Antibody Fv mutations against a Campylobacter polysaccharide pyruvyl transferase family protein

The starting design was an antibody Fv that sat on a mostly helical patch of a polysaccharide pyruvyl transferase family protein from Campylobacter. All structures here were modelled, and every statement about binding is a computed prediction rather than a measurement.

Target sequence: MNKKYITINFPTDQYKNQNINVLKEVIDICMYFADKNYYIVFVPHIFIDMDFINKVLKNAPHYISRNFIKVAPMIQGDIGTNYLCSIYKYSKLNITGRLHANIASIVSGVPTIGLNVINDRVKSIYQSIDSDSSCVELEENFSKKIINYNNCINYKKIKELKEDTMNKYQLFFKNNGLI

Starting design: VH: EVQLQQSGPELVKPGASVKMSCKASGYINNHNLFHWVKQKPGQGLEWIGYIFIQLEISKYNEKFKGKATLTSDKSSSTAYMELSSLTSEDSAVYYCARDDEDMYWGQGTLVTVSA VL: DIVMTQSPATLSVTPGDRVSLSCRASQSSEKGLHWYRQKSHESPRLLIKYASTLASGIPSRFSGSGSGSDFTLSINSVEPEDVGVYYCQNREPLVLTFGSGTKLEIK

Predicted complex (target, then binder):
Amino acid sequence: MNKKYITINFPTDQYKNQNINVLKEVIDICMYFADKNYYIVFVPHIFIDMDFINKVLKNAPHYISRNFIKVAPMIQGDIGTNYLCSIYKYSKLNITGRLHANIASIVSGVPTIGLNVINDRVKSIYQSIDSDSSCVELEENFSKKIINYNNCINYKKIKELKEDTMNKYQLFFKNNGLI
Amino acid sequence: EVQLQQSGPELVKPGASVKMSCKASGYINNHNLFHWVKQKPGQGLEWIGYIFIQLEISKYNEKFKGKATLTSDKSSSTAYMELSSLTSEDSAVYYCARDDEDMYWGQGTLVTVSA
Amino acid sequence: DIVMTQSPATLSVTPGDRVSLSCRASQSSEKGLHWYRQKSHESPRLLIKYASTLASGIPSRFSGSGSGSDFTLSINSVEPEDVGVYYCQNREPLVLTFGSGTKLEIK
């Protein structure tokens, strides 16, 4: 039986809200999903993303980091978008603070939560596709908001979001420099 | 080589609360979970919950929610359990166990609830 | 909810006997099953981890086998010090579930 998984992409520690214990919140998410028998796959998009991933591995319970946390390999070059979509395709939930990861996940039809971590670029994408409720601000107890979203996933809306984003992608991607 | 020292026995009255401790010594790292387990006299082992002391992340057996409260002190590598609103059903030995893939058990804390 | 069923409840044996203790999990468990012995007035001691791996410092007369939902602890020649209650333990993955125990007695 194939084991189900979620995906996490979290940028560096340089967040707009420095008062949040992000490491604790992310480890709490990892422990929650591990307890539900999911793998947690961290997806680095650039080498700096590995700094946070290493902190998680260093500070999580051994049983969790050894048996439940996986780190996707980095693949450079023009195939990066196809690689990201292939990783996200079977994910049960994608949690990410990077613009490109949000778009790749949405167009793959995966339940996605955008984290508004550095600036408002991620928030702007969700506003532009009328899905503000799927973008979470980096604030205390954001892990609980993510867990609550997972309990209330509406797959019909996820399909509609995929289709709407695909229909708008030419203009949207050009205006944001993504194509 | 890892040793767990639990606090001494407690004799308490119904309705009171008791707080017990479990201190780890030897090799201490950031990865350990501490479990609490109840054993009534002549009976089996019953899982109460765990606490990850580094970040104070805990989970409870539903049966013990409201009865047990798990806390910790990271700097002293100590886990605590408080039992509230004690009744005779709470008379038991309470074990802590350190989960670092191997399981290391404390010696147990006897709690006796007597009018 | 995983339910762990152990049998027999009590086993009376003579030193030197070969014995087998059974543990059945209500759900398949491929990794997490452990075996403990608890002597009178002592804390549990880990004997076997992950169904078949002997824990450090445990005599080779102890062995574990099984997979899926059915597991066995074997003692190939019982010694008087083996008196106690034997528990199996499963995990989901951090939640622990214990069996009801098998009491081993010497005749």
């Amino acid at each position: 039986m194939n084991k189900k998984y979620i995906t996490i992409n979290f940028p560096t520690d340089q967040y707009k809200n420095q008062n949040i214990n992000v490491l604790k919140e992310v480890i709490d998410i990892c422990m929650y999903f591990a307890d539900k028998n999911y793998y947690i796959v961290f997806v680095p998009h650039i080498f700096i993303d590995m700094d946070f991933i290493n902190k998680v591995l260093k500070n999580a319970p051994h049983y969790i980091s050894r048996n439940f946390i996986k780190v996707a390999p980095m693949i450079q070059g023009d195939i990066g978008t196809n690689y990201l979509c292939s990783i996200y395709k079977y994910s049960k939930l994608n949690i990410t603070g990077r613009l490109h990861a949000n778009i790749a996940s949405i167009v793959s039809g995966v339940p996605t939560i955008g984290l508004n971590v550095i600036n408002d670029r991620v928030k702007s994408i969700y506003q532009s596709i009328d899905s503000d409720s799927s973008c979470v601000e980096l604030e205390e107890n954001f892990s609980k908001k993510i867990i609550n979203y997972n309990n209330c996933i509406n797959y019909k809306k996820i399909k509609e979001l995929k289709e709407d984003t695909m229909n708008k992608y030419q203009l949207f991607f050009k205006n944001n420099g993504l194509i | 080589e890892v040793q767990l020292q639990q606090s001494g026995p407690e004799l308490v009255k119904p309705g009171a609360s008791v707080k017990m401790s479990c201190k780890a010594s030897g090799y201490i790292n950031n990865h350990n979970l501490f479990h609490w387990v109840k054993q009534k006299p002549g009976q089996g082992l019953e899982w109460i919950g765990y606490i990850f002391i580094q970040l104070e992340i805990s989970k409870y057996n539903e049966k013990f929610k409201g009865k047990a409260t798990l806390t910790s002190d990271k700097s002293s590598s100590t886990a605590y359990m408080e039992l509230s609103s004690l009744t005779s059903e709470d008379s038991a030995v309470y074990y802590c166990a350190r989960d670092d893939e191997d399981m290391y058990w404390g010696q147990g804390t006897l709690v006796t609830v007597s009018a | 909810d995983i339910v762990m069923t152990q049998s027999p409840a009590t086993l009376s044996v003579t030193p030197g006997d070969r014995v087998s203790l059974s543990c059945r999990a209500s759900q398949s468990s491929e990794k997490g099953l452990h075996w403990y012995r608890q002597k009178s007035h002592e804390s549990p001691r880990l004997l076997i981890k992950y169904a078949s791996t002997l824990a450090s410092g445990i005599p080779s007369r102890f062995s574990g086998s099984g997979s899926g939902s059915d597991f066995t602890l074997s003692i190939n020649s019982v010694e008087p010090e083996d008196v106690g209650v034997y528990y199996c333990q499963n995990r989901e993955p951090l939640v622990l579930t214990f069996g009801s125990g098998t009491k081993l007695e010497i005749k």

Residues are numbered sequentially along each chain, not by an antibody scheme. In heavy-chain CDR-H2, Tyr50, Phe52, Leu55 and Ile57 covered a largely nonpolar surface around target Ile27, Met31 and Pro61, and Lys59 formed a salt bridge with target Asp35. CDR-H1 lay along target Lys58 to His62, while CDR-H3 reached target His62 and Arg66. Light-chain CDR-L3 rested on target Ala34, Asp35, Tyr63, Ile64 and Phe68. Each variant was made from, and compared with, the best design at that point, called the parent.

Variant 1. Heavy-chain Phe52 to Ser replaced a CDR-H2 ring that lay against target Met31, Ala60 and Pro61. The mutation was predicted to destabilize the complex severely and was dropped. The variant could not be placed reliably on the target. A small, polar serine probably left this nonpolar surface uncovered.

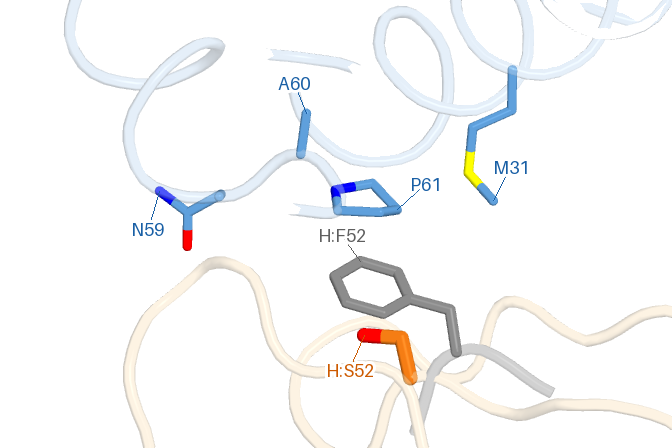
Heavy-chain Phe52 to Ser, with the old side chain in gray, the new one in orange, and target Met31, Asn59, Ala60 and Pro61 in blue. Here and below, any dashes link polar atoms that lie close in one sampled model; some don't hold up in repeat predictions, and the text doesn't count them.

Variant 2. Light-chain Lys31 to Ser shortened a CDR-L1 residue that only grazed target Asn67. This was predicted to be damaging, so the parent was retained. Ser31 had no consistent target contact. Elsewhere, light-chain Leu94 lost its contact with target Tyr63, and heavy-chain Tyr50 gained a hydrogen bond to target Asp35. These mixed shifts did not clearly explain the result.

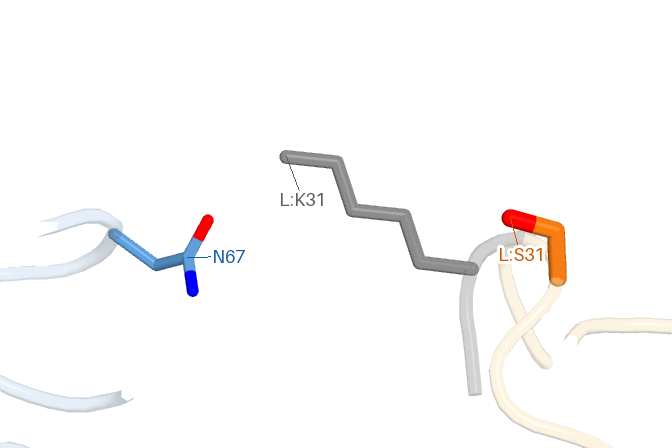
Light-chain Lys31 to Ser, shown with target Asn67.

Variant 3. Heavy-chain Leu55 to Lys changed a CDR-H2 residue that rested on target Lys24 and Ile27. It was predicted to be highly damaging, and leucine stayed. Modelling gave no dependable binding arrangement. A positive charge was probably ill suited to a spot beside a nonpolar isoleucine and the target's own lysine.

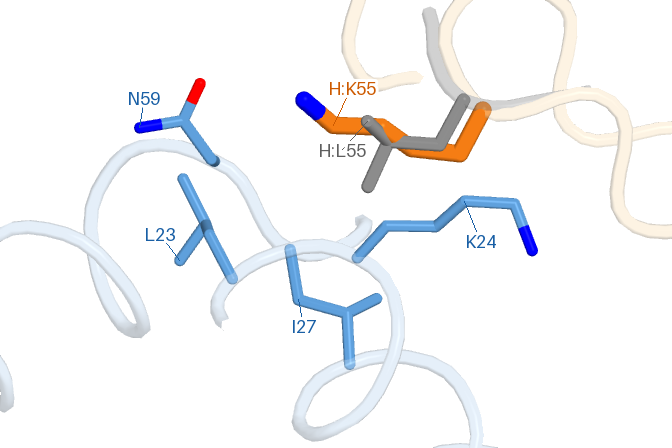
Heavy-chain Leu55 to Lys, shown with target Leu23, Lys24, Ile27 and Asn59.

Variant 4. Light-chain Leu94 to Trp enlarged a CDR-L3 side chain that touched target Tyr63 and Ile64. The mutation was predicted to destabilize the complex and was not kept. The position of the Fv was too uncertain to assign new contacts. Tryptophan's fused rings may have been too bulky for the space.

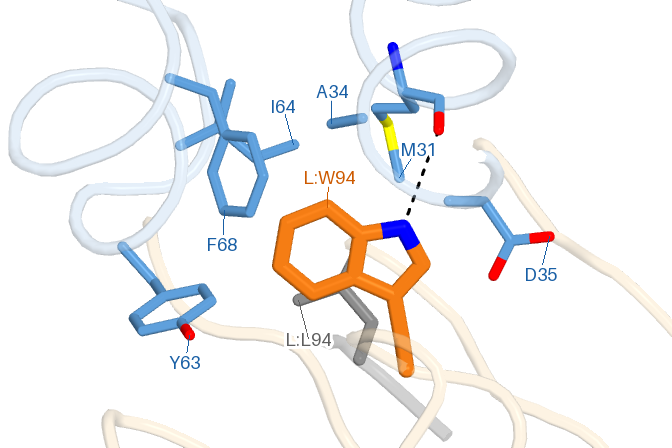
Light-chain Leu94 to Trp, shown with target Met31, Ala34, Asp35, Tyr63, Ile64 and Phe68.

Variant 5. Heavy-chain Asn32 to Tyr altered a CDR-H1 residue that had no lasting contact with the target. It was predicted to be advantageous, and this variant became the parent. Tyr32 lay against target His62, although heavy-chain His31 lost its hydrogen bond to the backbone of target Lys58. The larger aromatic side chain probably helped by reaching a histidine ring that asparagine had not engaged.

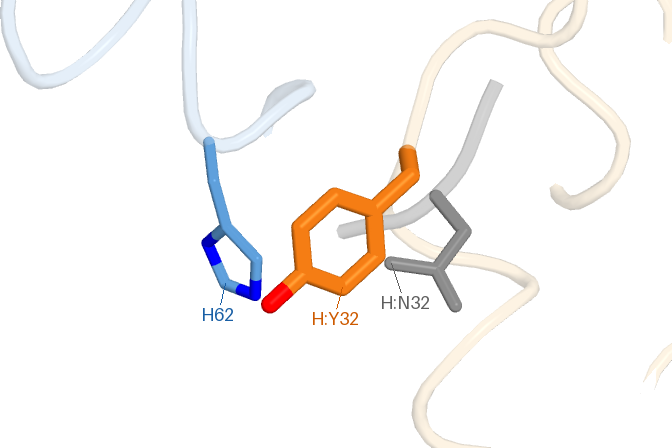
Heavy-chain Asn32 to Tyr, shown with target His62.

Variant 6. Heavy-chain His31 to Arg changed the neighboring residue, which in this parent touched target Asn59 and His62 and shared a backbone-to-backbone hydrogen bond with the latter. The mutation was predicted to stabilize the complex and was carried forward. Arg31 kept the His62 interactions, lay along target Lys58, and hydrogen-bonded to target Ser65 and the backbone of Leu57, Lys58 and Ala60. Hydrogen bonds also appeared from heavy-chain Asn29, Gln54 and the Leu55 backbone to target His62, Asn59 and Lys24, respectively. Arginine's reach and multiple donor groups likely suited the carbonyls exposed where a target helix ended.

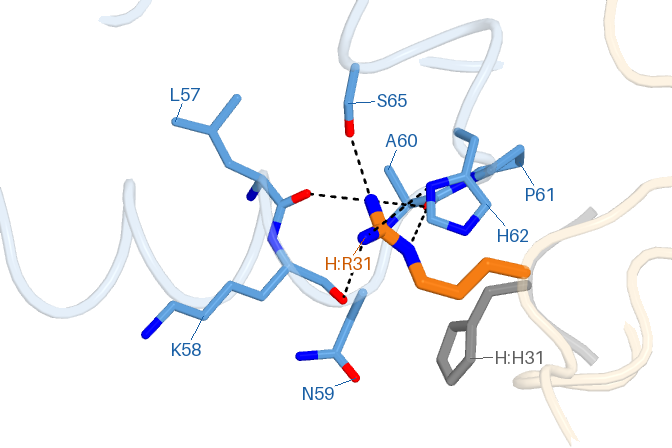
Heavy-chain His31 to Arg, shown with target Leu57 through His62 and Ser65.

Variant 7. Heavy-chain Leu55 to Phe replaced the leucine that contacted target Lys24 and Ile27 and now also bonded to Lys24 through its backbone. This was predicted to be advantageous, making it the new parent. Phe55 touched target Leu23 as well as Lys24 and Ile27. The backbone hydrogen bond disappeared, as did the bond between heavy-chain Gln54 and target Asn59. A broad ring probably covered this helix surface well enough to outweigh those losses.

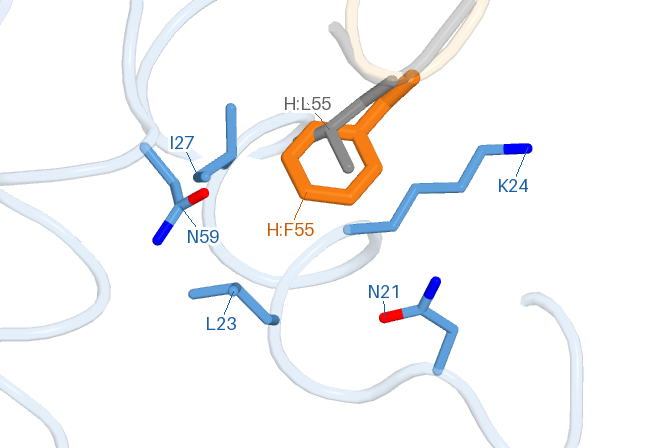
Heavy-chain Leu55 to Phe, shown with target Asn21, Leu23, Lys24, Ile27 and Asn59.

Variant 8. Heavy-chain Phe52 to Asn put an amide in place of the ring, which by now contacted target Ile27, Met31, Ala60 and Pro61. The mutation was predicted to destabilize the complex and was discarded. Asn52 reached only Pro61. Heavy-chain Arg31 also lost its bond to the target Ala60 backbone, along with packing and a hydrogen bond at target His62. This suggested that the ring both covered nonpolar surface and helped hold CDR-H1 in position.

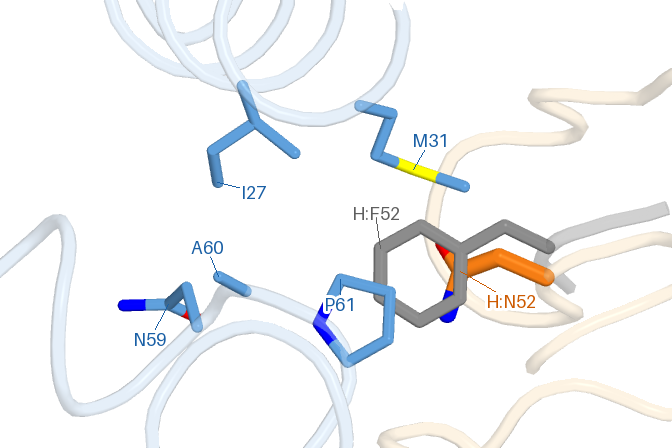
Heavy-chain Phe52 to Asn, shown with target Ile27, Met31, Asn59, Ala60 and Pro61.

Variant 9. Light-chain Pro93 to Gly removed a CDR-L3 side chain that sat against target Asp35, Asn37 and Phe68. It was predicted to be tolerated, with no clear gain, and the parent stood. Gly93 only brushed target Ala34, Asp35, Asn37 and Tyr63. However, light-chain Lys31 gained a hydrogen bond to target Asn67, and light-chain Leu94 reached target Ala34, which may have offset the lost packing.

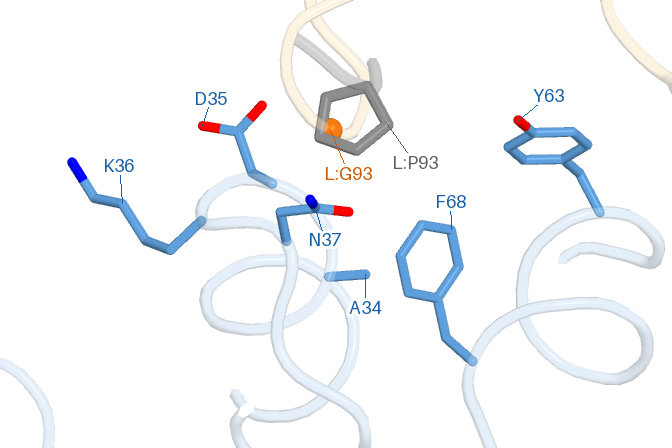
Light-chain Pro93 to Gly, shown with target Ala34 through Asn37, Tyr63 and Phe68.

Variant 10. Heavy-chain Phe55 to Ala trimmed the side chain lying on target Leu23, Lys24 and Ile27. This was predicted to be damaging, so phenylalanine remained. Ala55 touched only Lys24, while heavy-chain Gln54 regained its hydrogen bond to target Asn59. That bond apparently could not make up for the reduced nonpolar coverage.

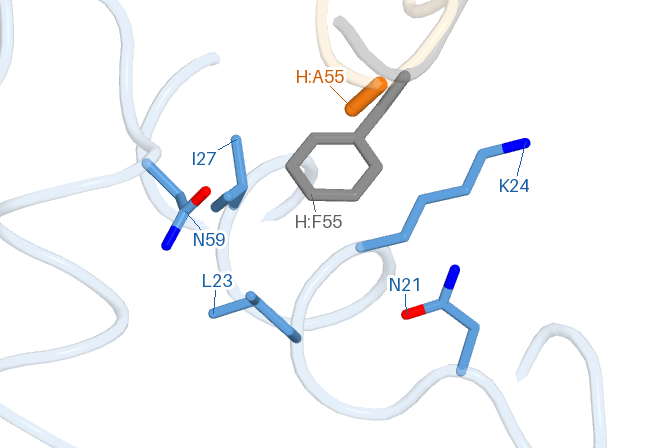
Heavy-chain Phe55 to Ala, shown with target Asn21, Leu23, Lys24, Ile27 and Asn59.

Variant 11. Heavy-chain Phe52 to Trp enlarged the aromatic group facing target Ile27, Met31, Ala60 and Pro61. It was predicted to destabilize the complex greatly and was not adopted. No trustworthy placement of the Fv emerged. The site probably had room for a phenyl ring but not for the wider indole, so shape appeared to matter as well as nonpolar character.

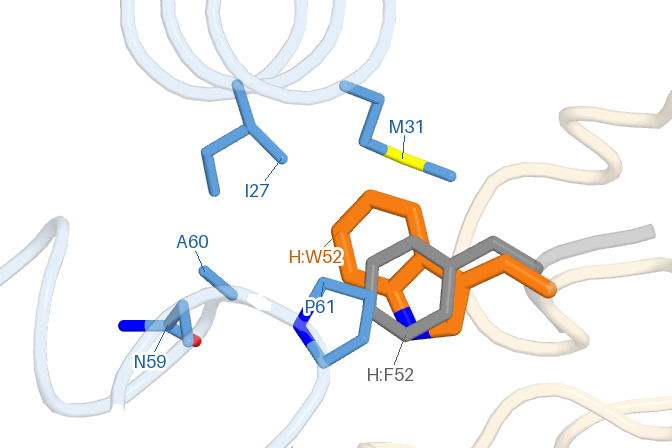
Heavy-chain Phe52 to Trp, shown with target Ile27, Met31, Asn59, Ala60 and Pro61.

Variant 12. Light-chain Leu94 to Phe introduced a ring where leucine now touched target Asp35, Tyr63 and Ile64. The mutation was predicted to leave stability about the same and was not carried forward. Phe94 kept those contacts and added target Ala34 and Phe68, but light-chain Arg91 and Pro93 lost contact with target Tyr63 and Asn37, respectively. The gains and losses may have cancelled out.

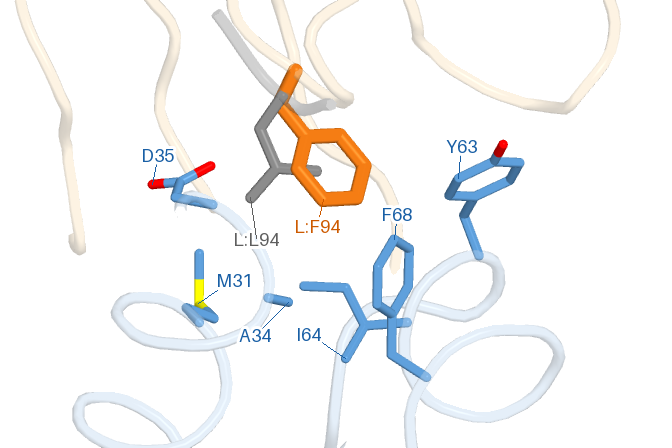
Light-chain Leu94 to Phe, shown with target Met31, Ala34, Asp35, Tyr63, Ile64 and Phe68.

Variant 13. Light-chain Ala55 to Glu added a charge at a CDR-L2 position with no persistent target contact. It was predicted to be neutral, and the parent was unchanged. Glu55 did not engage the target either, which likely explained the lack of effect.

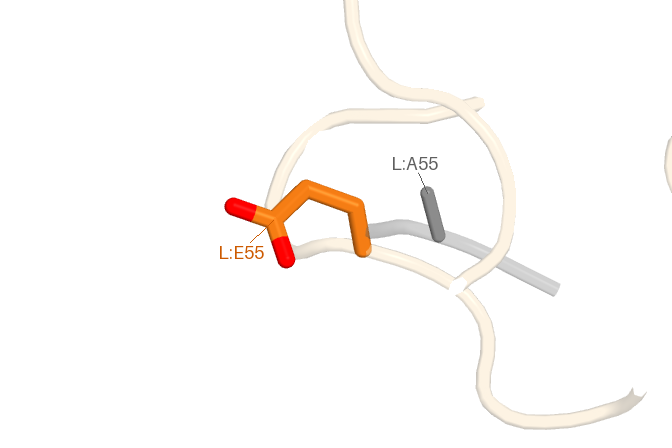
Light-chain Ala55 to Glu, with no target residue near enough to be drawn.

Variant 14. Heavy-chain Phe55 to Tyr added a hydroxyl to the ring on target Leu23, Lys24 and Ile27. This was predicted to be tolerated without clear benefit, so phenylalanine was kept. Tyr55 contacted Lys24 and Ile27 but not Leu23. An aromatic ring over Lys24 and Ile27 therefore seemed to matter more than the Leu23 contact itself.

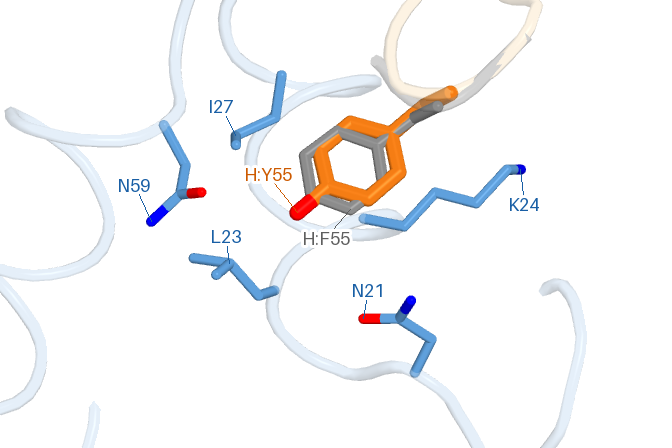
Heavy-chain Phe55 to Tyr, shown with target Asn21, Leu23, Lys24, Ile27 and Asn59.

The best design overall was variant 7, which combined three heavy-chain mutations: His31 to Arg, Asn32 to Tyr and Leu55 to Phe. It was predicted to form a far more stable complex than the starting design, although confidence in its modelled interface was only moderate.

Final design: VH: EVQLQQSGPELVKPGASVKMSCKASGYINNRYLFHWVKQKPGQGLEWIGYIFIQFEISKYNEKFKGKATLTSDKSSSTAYMELSSLTSEDSAVYYCARDDEDMYWGQGTLVTVSA VL: DIVMTQSPATLSVTPGDRVSLSCRASQSSEKGLHWYRQKSHESPRLLIKYASTLASGIPSRFSGSGSGSDFTLSINSVEPEDVGVYYCQNREPLVLTFGSGTKLEIK

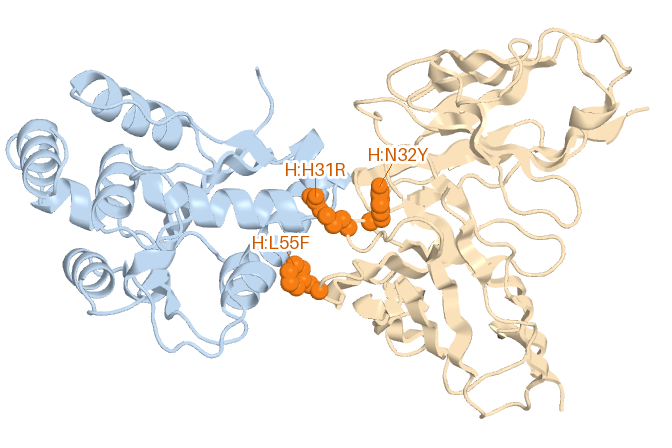
The whole final complex, with the target in pale blue, the binder in pale orange, and side chains that differ from the start as orange spheres.

The predictions favored a binder that combined well-fitted aromatic packing with hydrogen bonds to the target's exposed backbone. Heavy-chain position 52 preferred phenylalanine against target Ile27, Met31, Ala60 and Pro61, and heavy-chain position 55 preferred phenylalanine or tyrosine over target Lys24 and Ile27. In CDR-H1, they favored arginine at position 31, bonding to the backbone of target Leu57, Lys58 and Ala60, and tyrosine at position 32 against target His62. Salt bridges from heavy-chain Lys59 to target Asp35, and from heavy-chain Asp100 and Glu101 to target Arg66, were also part of the final interface, but no mutation tested them.

On the light chain, the predictions accepted proline or glycine at position 93 and leucine or phenylalanine at position 94, but disfavored tryptophan at 94 and serine at 31. On the heavy chain, they argued for avoiding smaller polar residues or tryptophan at position 52, and a positive charge or a very short side chain at position 55.